The target is the bacterial addiction module toxin RelE.

Target sequence: MPKYEVYFKSSAEKELYRLDSKLIKLVLSKIELLSFNPRGKGAIKLKGNVSYRYRIGDYRIIYEIDEIRKIVTVFRIRHRKDVYRGF

Starting nanobody, numbered sequentially along the chain: EVQLVESGGGLVQPGRSLTLSCAASGSAFNVNAYGWYRQAPGKQRELVAAIWPRDTNYADSVKGRFTISRDNAKNSIYLQMNSLRPEDTALYYCARYSFALKRFAYWGQGTQVTVSS

Folding the sequences together gives this model.
Amino acid sequence: MPKYEVYFKSSAEKELYRLDSKLIKLVLSKIELLSFNPRGKGAIKLKGNVSYRYRIGDYRIIYEIDEIRKIVTVFRIRHRKDVYRGF
Amino acid sequence: EVQLVESGGGLVQPGRSLTLSCAASGSAFNVNAYGWYRQAPGKQRELVAAIWPRDTNYADSVKGRFTISRDNAKNSIYLQMNSLRPEDTALYYCARYSFALKRFAYWGQGTQVTVSS
Repeated sequence: MPKYEVYFKSSAEKELYRLDSKLIKLVLSKIELLSFNPRGKGAIKLKGNVSYRYRIGDYRIIYEIDEIRKIVTVFRIRHRKDVYRGF
Repeated sequence: EVQLVESGGGLVQPGRSLTLSCAASGSAFNVNAYGWYRQAPGKQRELVAAIWPRDTNYADSVKGRFTISRDNAKNSIYLQMNSLRPEDTALYYCARYSFALKRFAYWGQGTQVTVSS
């Protein structure tokens, strides 16, 4: 029974669709697990930010949690090579 | 909560067409995967068609006759059934895939399709 509703920002949806089909399925399986426990094993709160990070292979899911509305919003699905652009 | 509500079933003559609809609730419709299953009396439930974020697939028995589609604005999934045959008679279920469980895990109540003279 999921405890959180999941939404994607348009940027995250576009980034998801650039992945190959097997990686899309893997990413969606992990995001579904976040809907049950968005602060569970593997979730890392980013310093100086309200965002969380969850790593999947060479990719990161960047998301925020709204505890009042029980919403997880996925903002980015980024390759590790793109880290320098996010500074 | 995931809710799936099928509609559009009925009695039709062989060779005719019918469109089934499934209204899906819940968030993230655009990235989810859905399927149509059917179950005839005395038979196991079988996959008819599935629609994925970037793919579709069909049972061999319906290829070329049935088409699955989605309308993201209406959060709806459709099954267009052409050239219907008596063996297509079944209770048709809309289902949503769980990527975490790696199986179709959320089901509607079904809509009856009967193909008979």

All structures and changes in binding described here are computed, not measured.

The first round is R54F/S98K. The binder's Arg54, in CDR2, hydrogen-bonds to the backbone of RelE's Tyr17 and Leu19 and lies against Tyr17 and Ile24, while Ser98, in CDR3, hydrogen-bonds to RelE's Glu32. The pair is predicted to diminish binding greatly, so the starting design remains the current lead. No reliable pose emerges, but phenylalanine cannot make arginine's side-chain hydrogen bonds, and lysine may be too long for the serine's place.

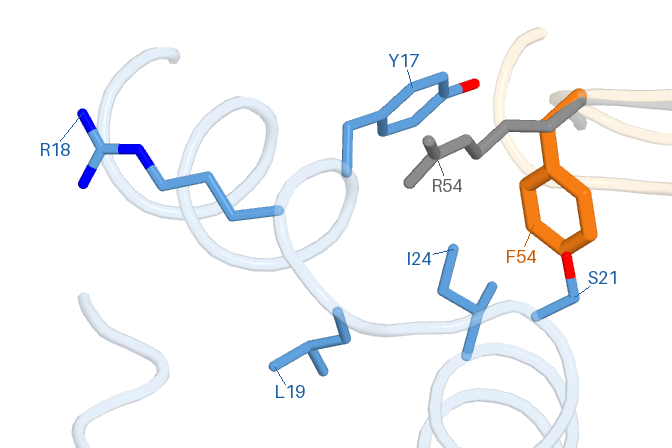
R54F laid onto the earlier design's pose, with the old side chain gray, the new one orange, and RelE's Tyr17, Leu19 and Ile24 among the target residues in blue. In every panel, a dashed line is a polar contact in that particular model; the description keeps to bonds found in a majority of the models.

Next, A28F/P53G changes CDR1's Ala28, which touches RelE's Phe8, and CDR2's Pro53, which rests on RelE's Tyr17 and Ile24. This is expected to reduce affinity and is dropped. The variant cannot be placed with confidence; the ring may be too bulky, or glycine may loosen CDR2.

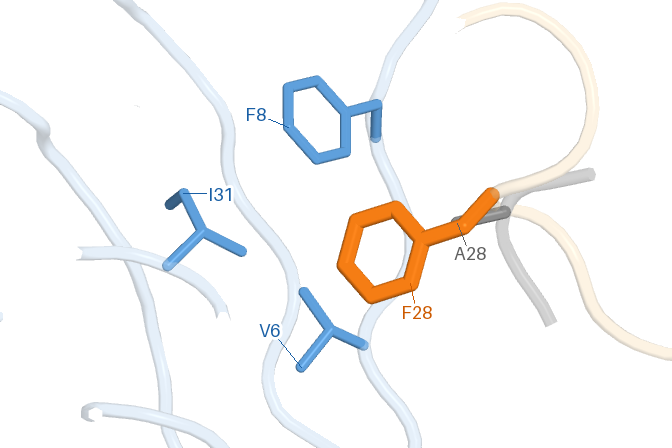
A28F beside RelE's Val6, Phe8 and Ile31.

In N32S/A100L, CDR1's Asn32 has no stable contact, whereas CDR3's Ala100 touches RelE's Glu32 and Leu33 and bonds to that glutamate through its backbone. The swaps are predicted to boost binding, and both enter the current lead. Ser32 is likewise unengaged, and the binder's Ser27 loses some contacts, but Leu100 keeps alanine's and also reaches RelE's Phe36. Covering more of this hydrophobic helix surface is the likely benefit.

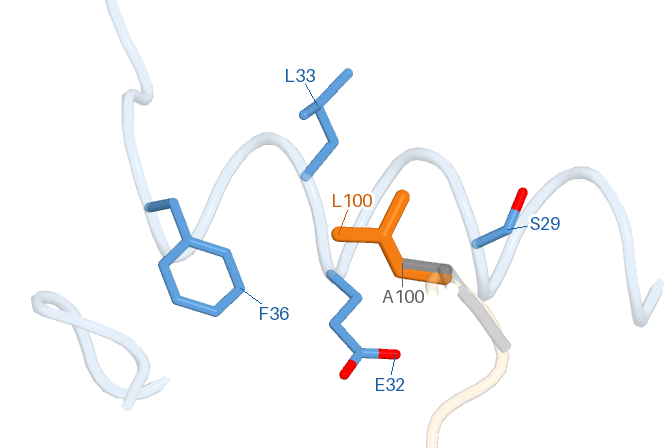
A100L with RelE's Glu32, Leu33 and Phe36.

Round four, F99L/Y106M, lies within CDR3. Phe99 sits on RelE's Lys25, Leu28 and Ser29, its backbone bonded to Glu32; Tyr106 touches RelE's Met1 and Pro2 and also bonds to Glu32. A large reduction in affinity is expected, and the current lead stands. With no dependable pose, I can only infer that removing both rings sacrifices broad packing along with the tyrosine's hydrogen bond.

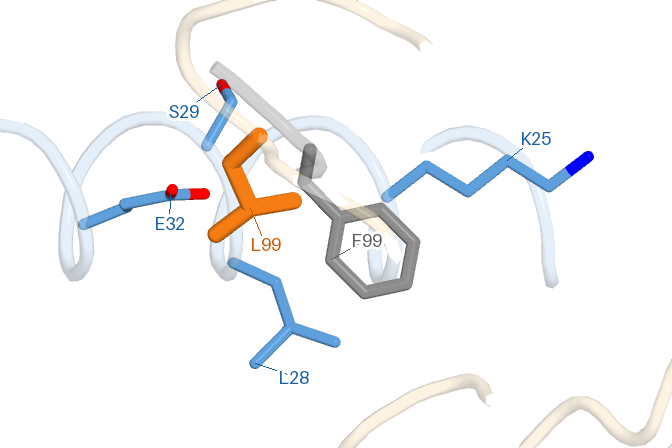
F99L overlaid on the earlier design's pose, near RelE's Lys25, Leu28, Ser29 and Glu32.

R54G/L100K replaces the arginine bonded to RelE's backbone at Tyr17 and Leu19, and the leucine lying over its Glu32, Leu33 and Phe36. Predicted binding is sharply diminished, so neither is kept. The binding mode is uncertain, though glycine offers no side chain and lysine would bring a charge to a partly hydrophobic patch.

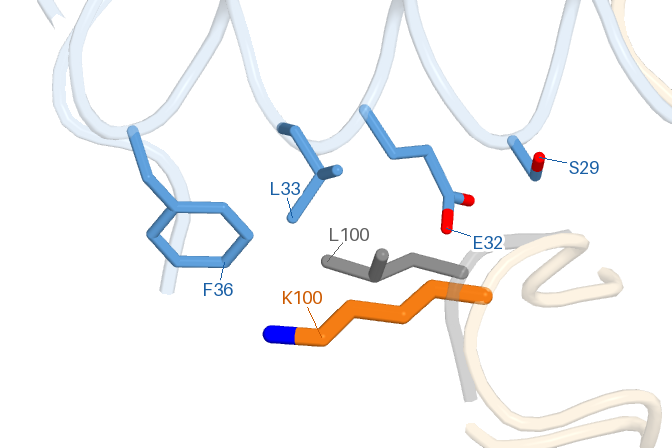
L100K alongside RelE's Glu32, Leu33 and Phe36.

V31I/R54G pairs the same arginine swap with one at CDR1's Val31, which nestles among RelE's Phe8, Glu13, Leu16 and Leu28. The combination is expected to reduce affinity and is set aside. The new isoleucine touches RelE's Phe8, Tyr17 and Leu28, Gly54 makes no lasting contact, and the binder's Pro53 leaves Tyr17. The loss is milder than with R54G/L100K, suggesting that Lys100 has its own cost or that isoleucine partly compensates.

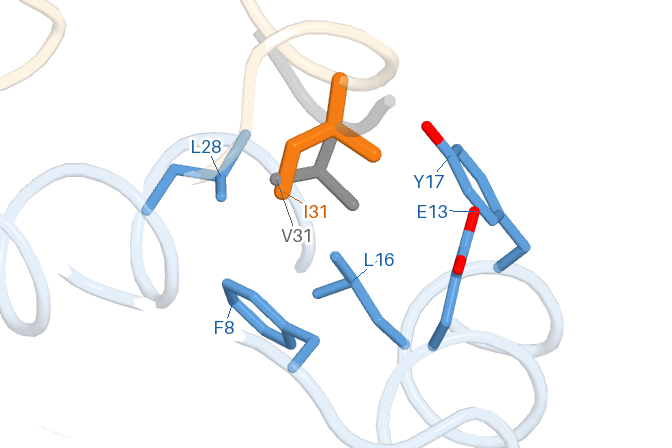
V31I among RelE's Phe8, Glu13, Leu16, Tyr17 and Leu28.

Round seven is A28M/N30S, in CDR1. Ala28 touches RelE's Phe8 and shares a backbone hydrogen bond with Val6; Asn30 lies against and bonds to RelE's Glu13, with its backbone bonded to Tyr17. Enhanced affinity is expected, making this the current lead. Met28 lacks that bond to Val6 but packs against RelE's Val6, Phe8 and Ile31. Ser30 preserves the asparagine's hydrogen bonds, and Ser27 regains contact with RelE's Glu5 and Tyr7. Flexible methionine plausibly fills a hydrophobic space between strand and helix.

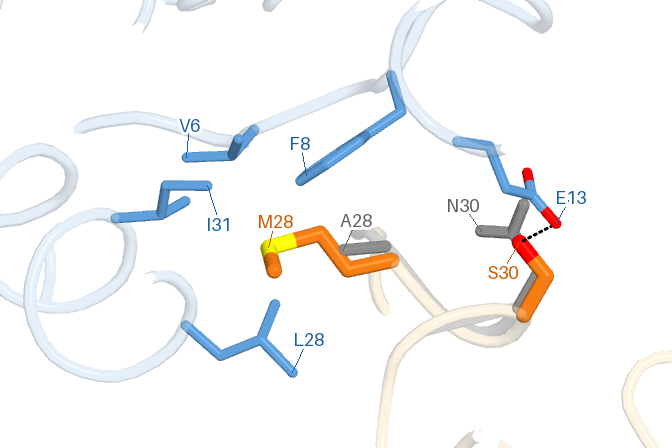
A28M/N30S with RelE's Val6, Phe8, Glu13 and Ile31.

V31Y/P53Y puts tyrosines in place of the valine among RelE's Phe8, Glu13, Leu16 and Leu28 and the proline on its Tyr17 and Ile24. These swaps are predicted to diminish binding and are not retained. Tyr31 bonds to RelE's Glu13 but leaves both leucines, while Tyr53 touches only Tyr17. Although the binder's Trp52 gains packing, its Ser30 loses its hydrogen bonds, so the added bulk may displace CDR1.

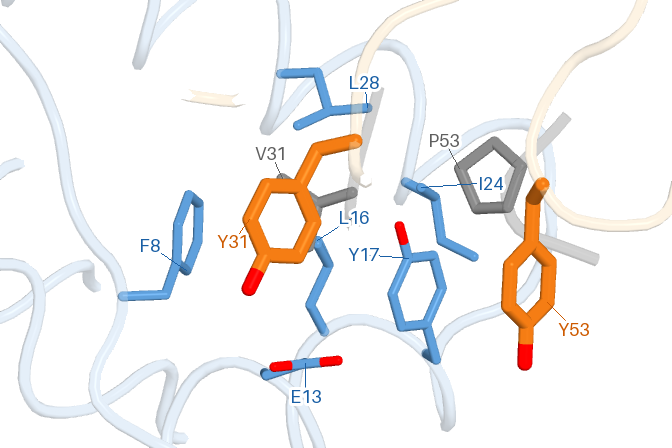
V31Y/P53Y near RelE's Phe8, Glu13, Tyr17 and Ile24.

With S98V/F99W, both old residues hydrogen-bond to RelE's Glu32, and the phenylalanine also covers its Lys25, Leu28 and Ser29. The expected effect is reduced affinity, leaving the current lead in place. Trp99 retains the phenylalanine's contacts, but Val98 only grazes the glutamate. The missing serine hydroxyl is the simplest explanation, though the larger ring could contribute.

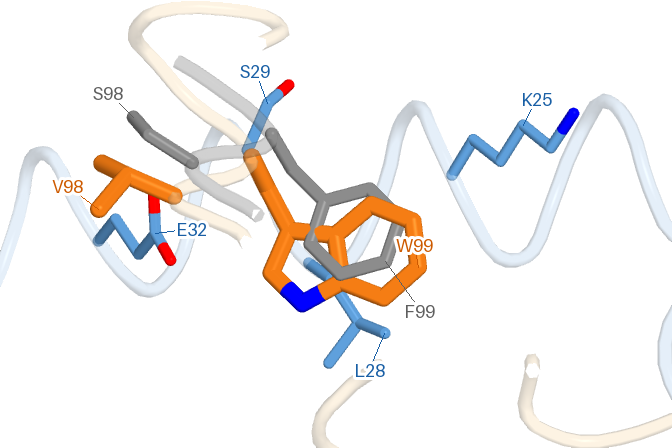
S98V/F99W beside RelE's Lys25, Leu28, Ser29 and Glu32.

Round ten, S98N/L100Y, changes that serine together with the leucine contacting RelE's Glu32 and Phe36. It is predicted to diminish binding and is discarded. Asn98 hardly reaches the glutamate, and Tyr100 rests on RelE's Glu32 and Leu33 without leucine's backbone hydrogen bond or its Phe36 contact. The bonding around Glu32 seems to need a precise fit.

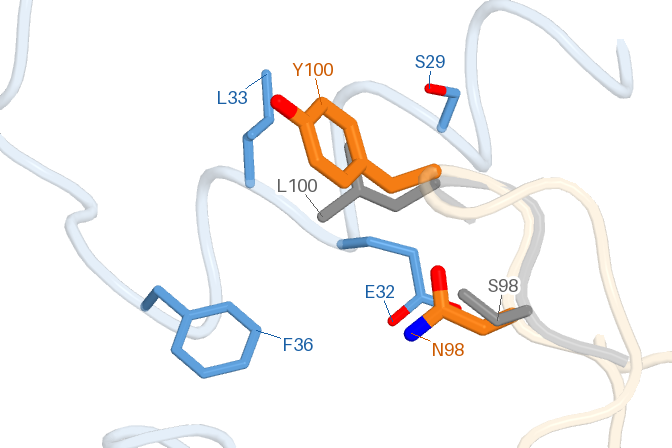
S98N/L100Y with RelE's Ser29, Glu32, Leu33 and Phe36.

G26L/S30T alters CDR1's Gly26, which just brushes RelE's Glu5, and Ser30, bonded to RelE's Glu13 and Tyr17. Predicted binding is essentially unchanged, and the current lead stays. Leu26 reaches RelE's Tyr7 and Thr30 keeps only the Glu13 bond, while Ser27 loses its Glu5 bond and Tyr7 contact. These and other gains and losses may simply cancel.

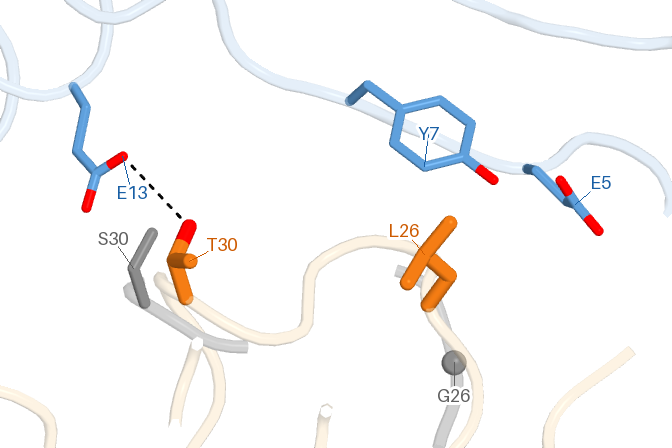
G26L/S30T next to RelE's Glu5, Tyr7 and Glu13.

Then comes R54Y/F99I. In the current lead, Arg54 lies against RelE's Tyr17, Asp20 and Ile24 and bonds to the Leu19 backbone, while Phe99 covers the target helix around Leu28. The pair is expected to reduce affinity severely and is dropped. No trustworthy pose results; tyrosine may not reproduce arginine's bonding, and branched isoleucine may substitute poorly for a flat ring.

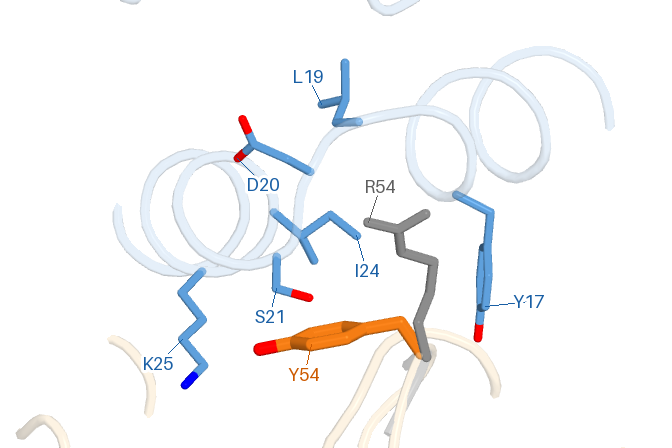
R54Y laid onto the earlier design's pose, with RelE's Tyr17, Leu19, Asp20 and Ile24.

S27D/R54L changes the same arginine and CDR1's Ser27, which bonds to RelE's Glu5 and the Val6 backbone and touches Tyr7. Binding is predicted to diminish greatly, so the current lead holds. The geometry is unresolved, but aspartate could be repelled by Glu5, and leucine has no side-chain donor for the target's backbone.

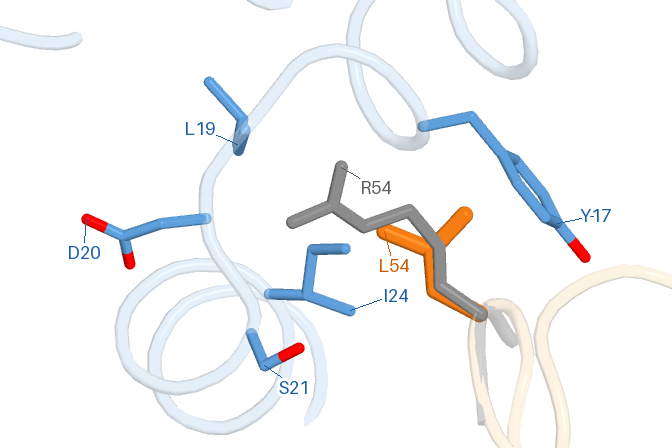
R54L overlaid on the earlier design's pose, beside RelE's Tyr17, Leu19, Asp20 and Ile24.

Round fourteen, M28F/F99V, replaces the methionine against RelE's Val6, Phe8 and Ile31 and the ring over its Lys25, Leu28 and Ser29. Expected affinity is much reduced, and neither swap is carried forward. There is no convincing pose to inspect. Phenylalanine may be too rigid at binder position 28, and valine too small at 99.

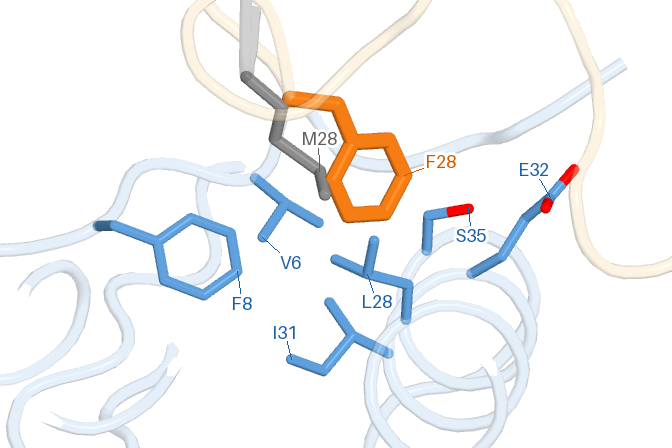
M28F among RelE's Val6, Phe8, Leu28 and Ile31.

S27I/L100N exchanges the serine bonded to RelE's Glu5 and Val6 and the leucine on its Glu32 and Phe36. This is predicted to diminish binding steeply and is set aside. Ile27 touches the strand without hydrogen-bonding, Asn100 bonds to RelE's Ser29 and Glu32 but misses Phe36, and Arg54 loses its bond to RelE's Leu19. The new polar contacts apparently cannot repay these losses.

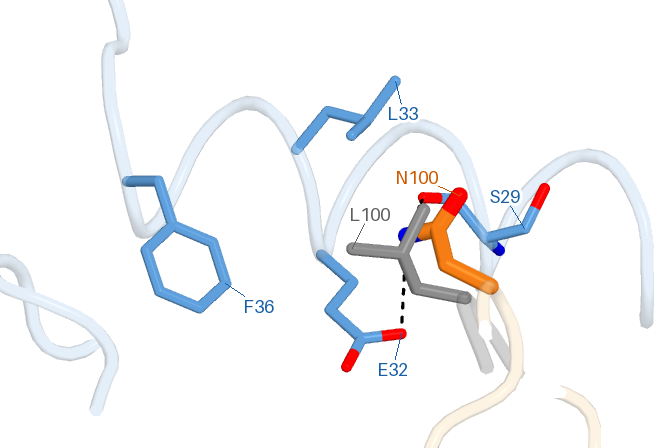
L100N with RelE's Ser29, Glu32, Leu33 and Phe36.

R54G/L100A trims the arginine beside RelE's Tyr17, Leu19, Asp20 and Ile24 and returns the leucine near RelE's Phe36 to alanine. Together they are expected to reduce affinity greatly, and the current lead is retained. The pose is unreliable, but shortening both side chains presumably strips contact from CDR2 and CDR3 at once.

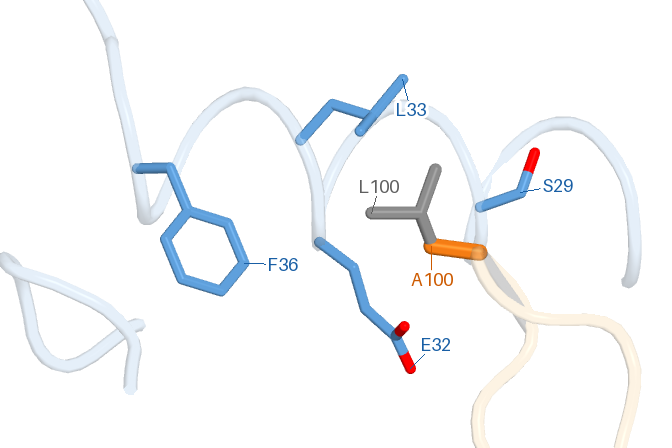
L100A beside RelE's Glu32, Leu33 and Phe36.

In S30N/P53I, the serine bonded to RelE's Glu13 and Tyr17 reverts to asparagine, and the proline on its Tyr17 and Ile24 becomes isoleucine. The pair is predicted to boost binding and joins the current lead. Asn30 both bonds to and packs against Glu13, while Ile53 rests on Tyr17. The binder's Val31 and Trp52 gain RelE's Tyr17 and Ile24, respectively, and Met28 forms a backbone bond with Val6, although Ser27 loses some contacts. The benefit may come from this wider resettling, and neither swap can be credited alone.

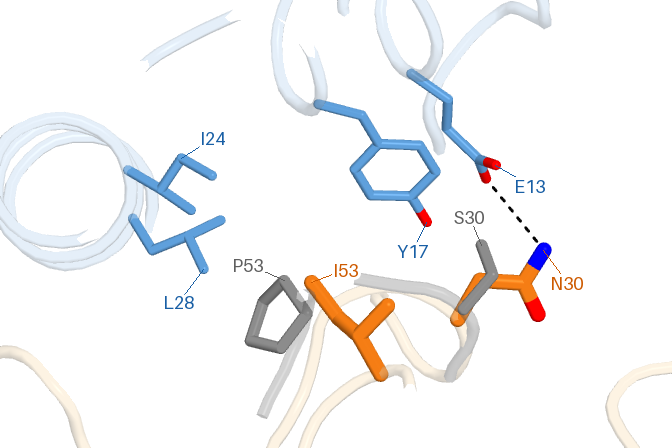
S30N/P53I with RelE's Glu13, Tyr17, Ile24 and Leu28.

That variant is the best of the series. It differs from the start by A28M/N32S/P53I/A100L, which together are expected to enhance affinity greatly.

Final sequence: EVQLVESGGGLVQPGRSLTLSCAASGSMFNVSAYGWYRQAPGKQRELVAAIWIRDTNYADSVKGRFTISRDNAKNSIYLQMNSLRPEDTALYYCARYSFLLKRFAYWGQGTQVTVSS

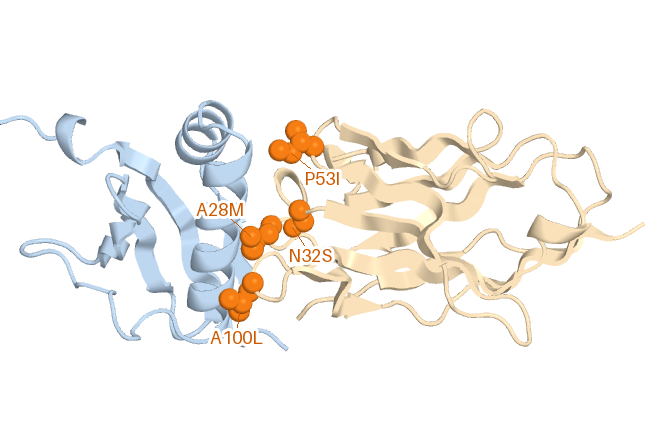
The whole final complex, with RelE pale blue, the nanobody pale orange and the side chains that differ from the start as orange spheres.

Because the swaps come in pairs, what RelE wants at each position is an inference. In CDR1, the predictions favor a small hydrogen-bonding residue at 27 beside the target's strand, and a flexible hydrophobic one such as methionine at 28, reaching toward RelE's Val6 and Ile31. Binder position 30 suits a modest polar side chain that bonds to RelE's Glu13, and position 31 a compact valine against its Phe8, Leu16 and Leu28.

In CDR2, they favor Trp52 near RelE's Ile24 and an aliphatic residue at 53 against its Tyr17. They also favor keeping Arg54: every variant lacking it is predicted to bind less well, although it shows no steady contact in the final model, so the contacts do not fully explain its role.

In CDR3, the preference is for Ser98 and the backbone at 99 and 100 to hydrogen-bond to RelE's Glu32, joined by Tyr106, with Phe99 and Leu100 covering the neighboring helix surface. The predictions argue against designs with aspartate or isoleucine at binder position 27, phenylalanine at 28, tyrosine at 31, glycine or tyrosine at 53, larger residues at 98, aliphatic residues or tryptophan at 99, or a tiny, polar or charged side chain at 100.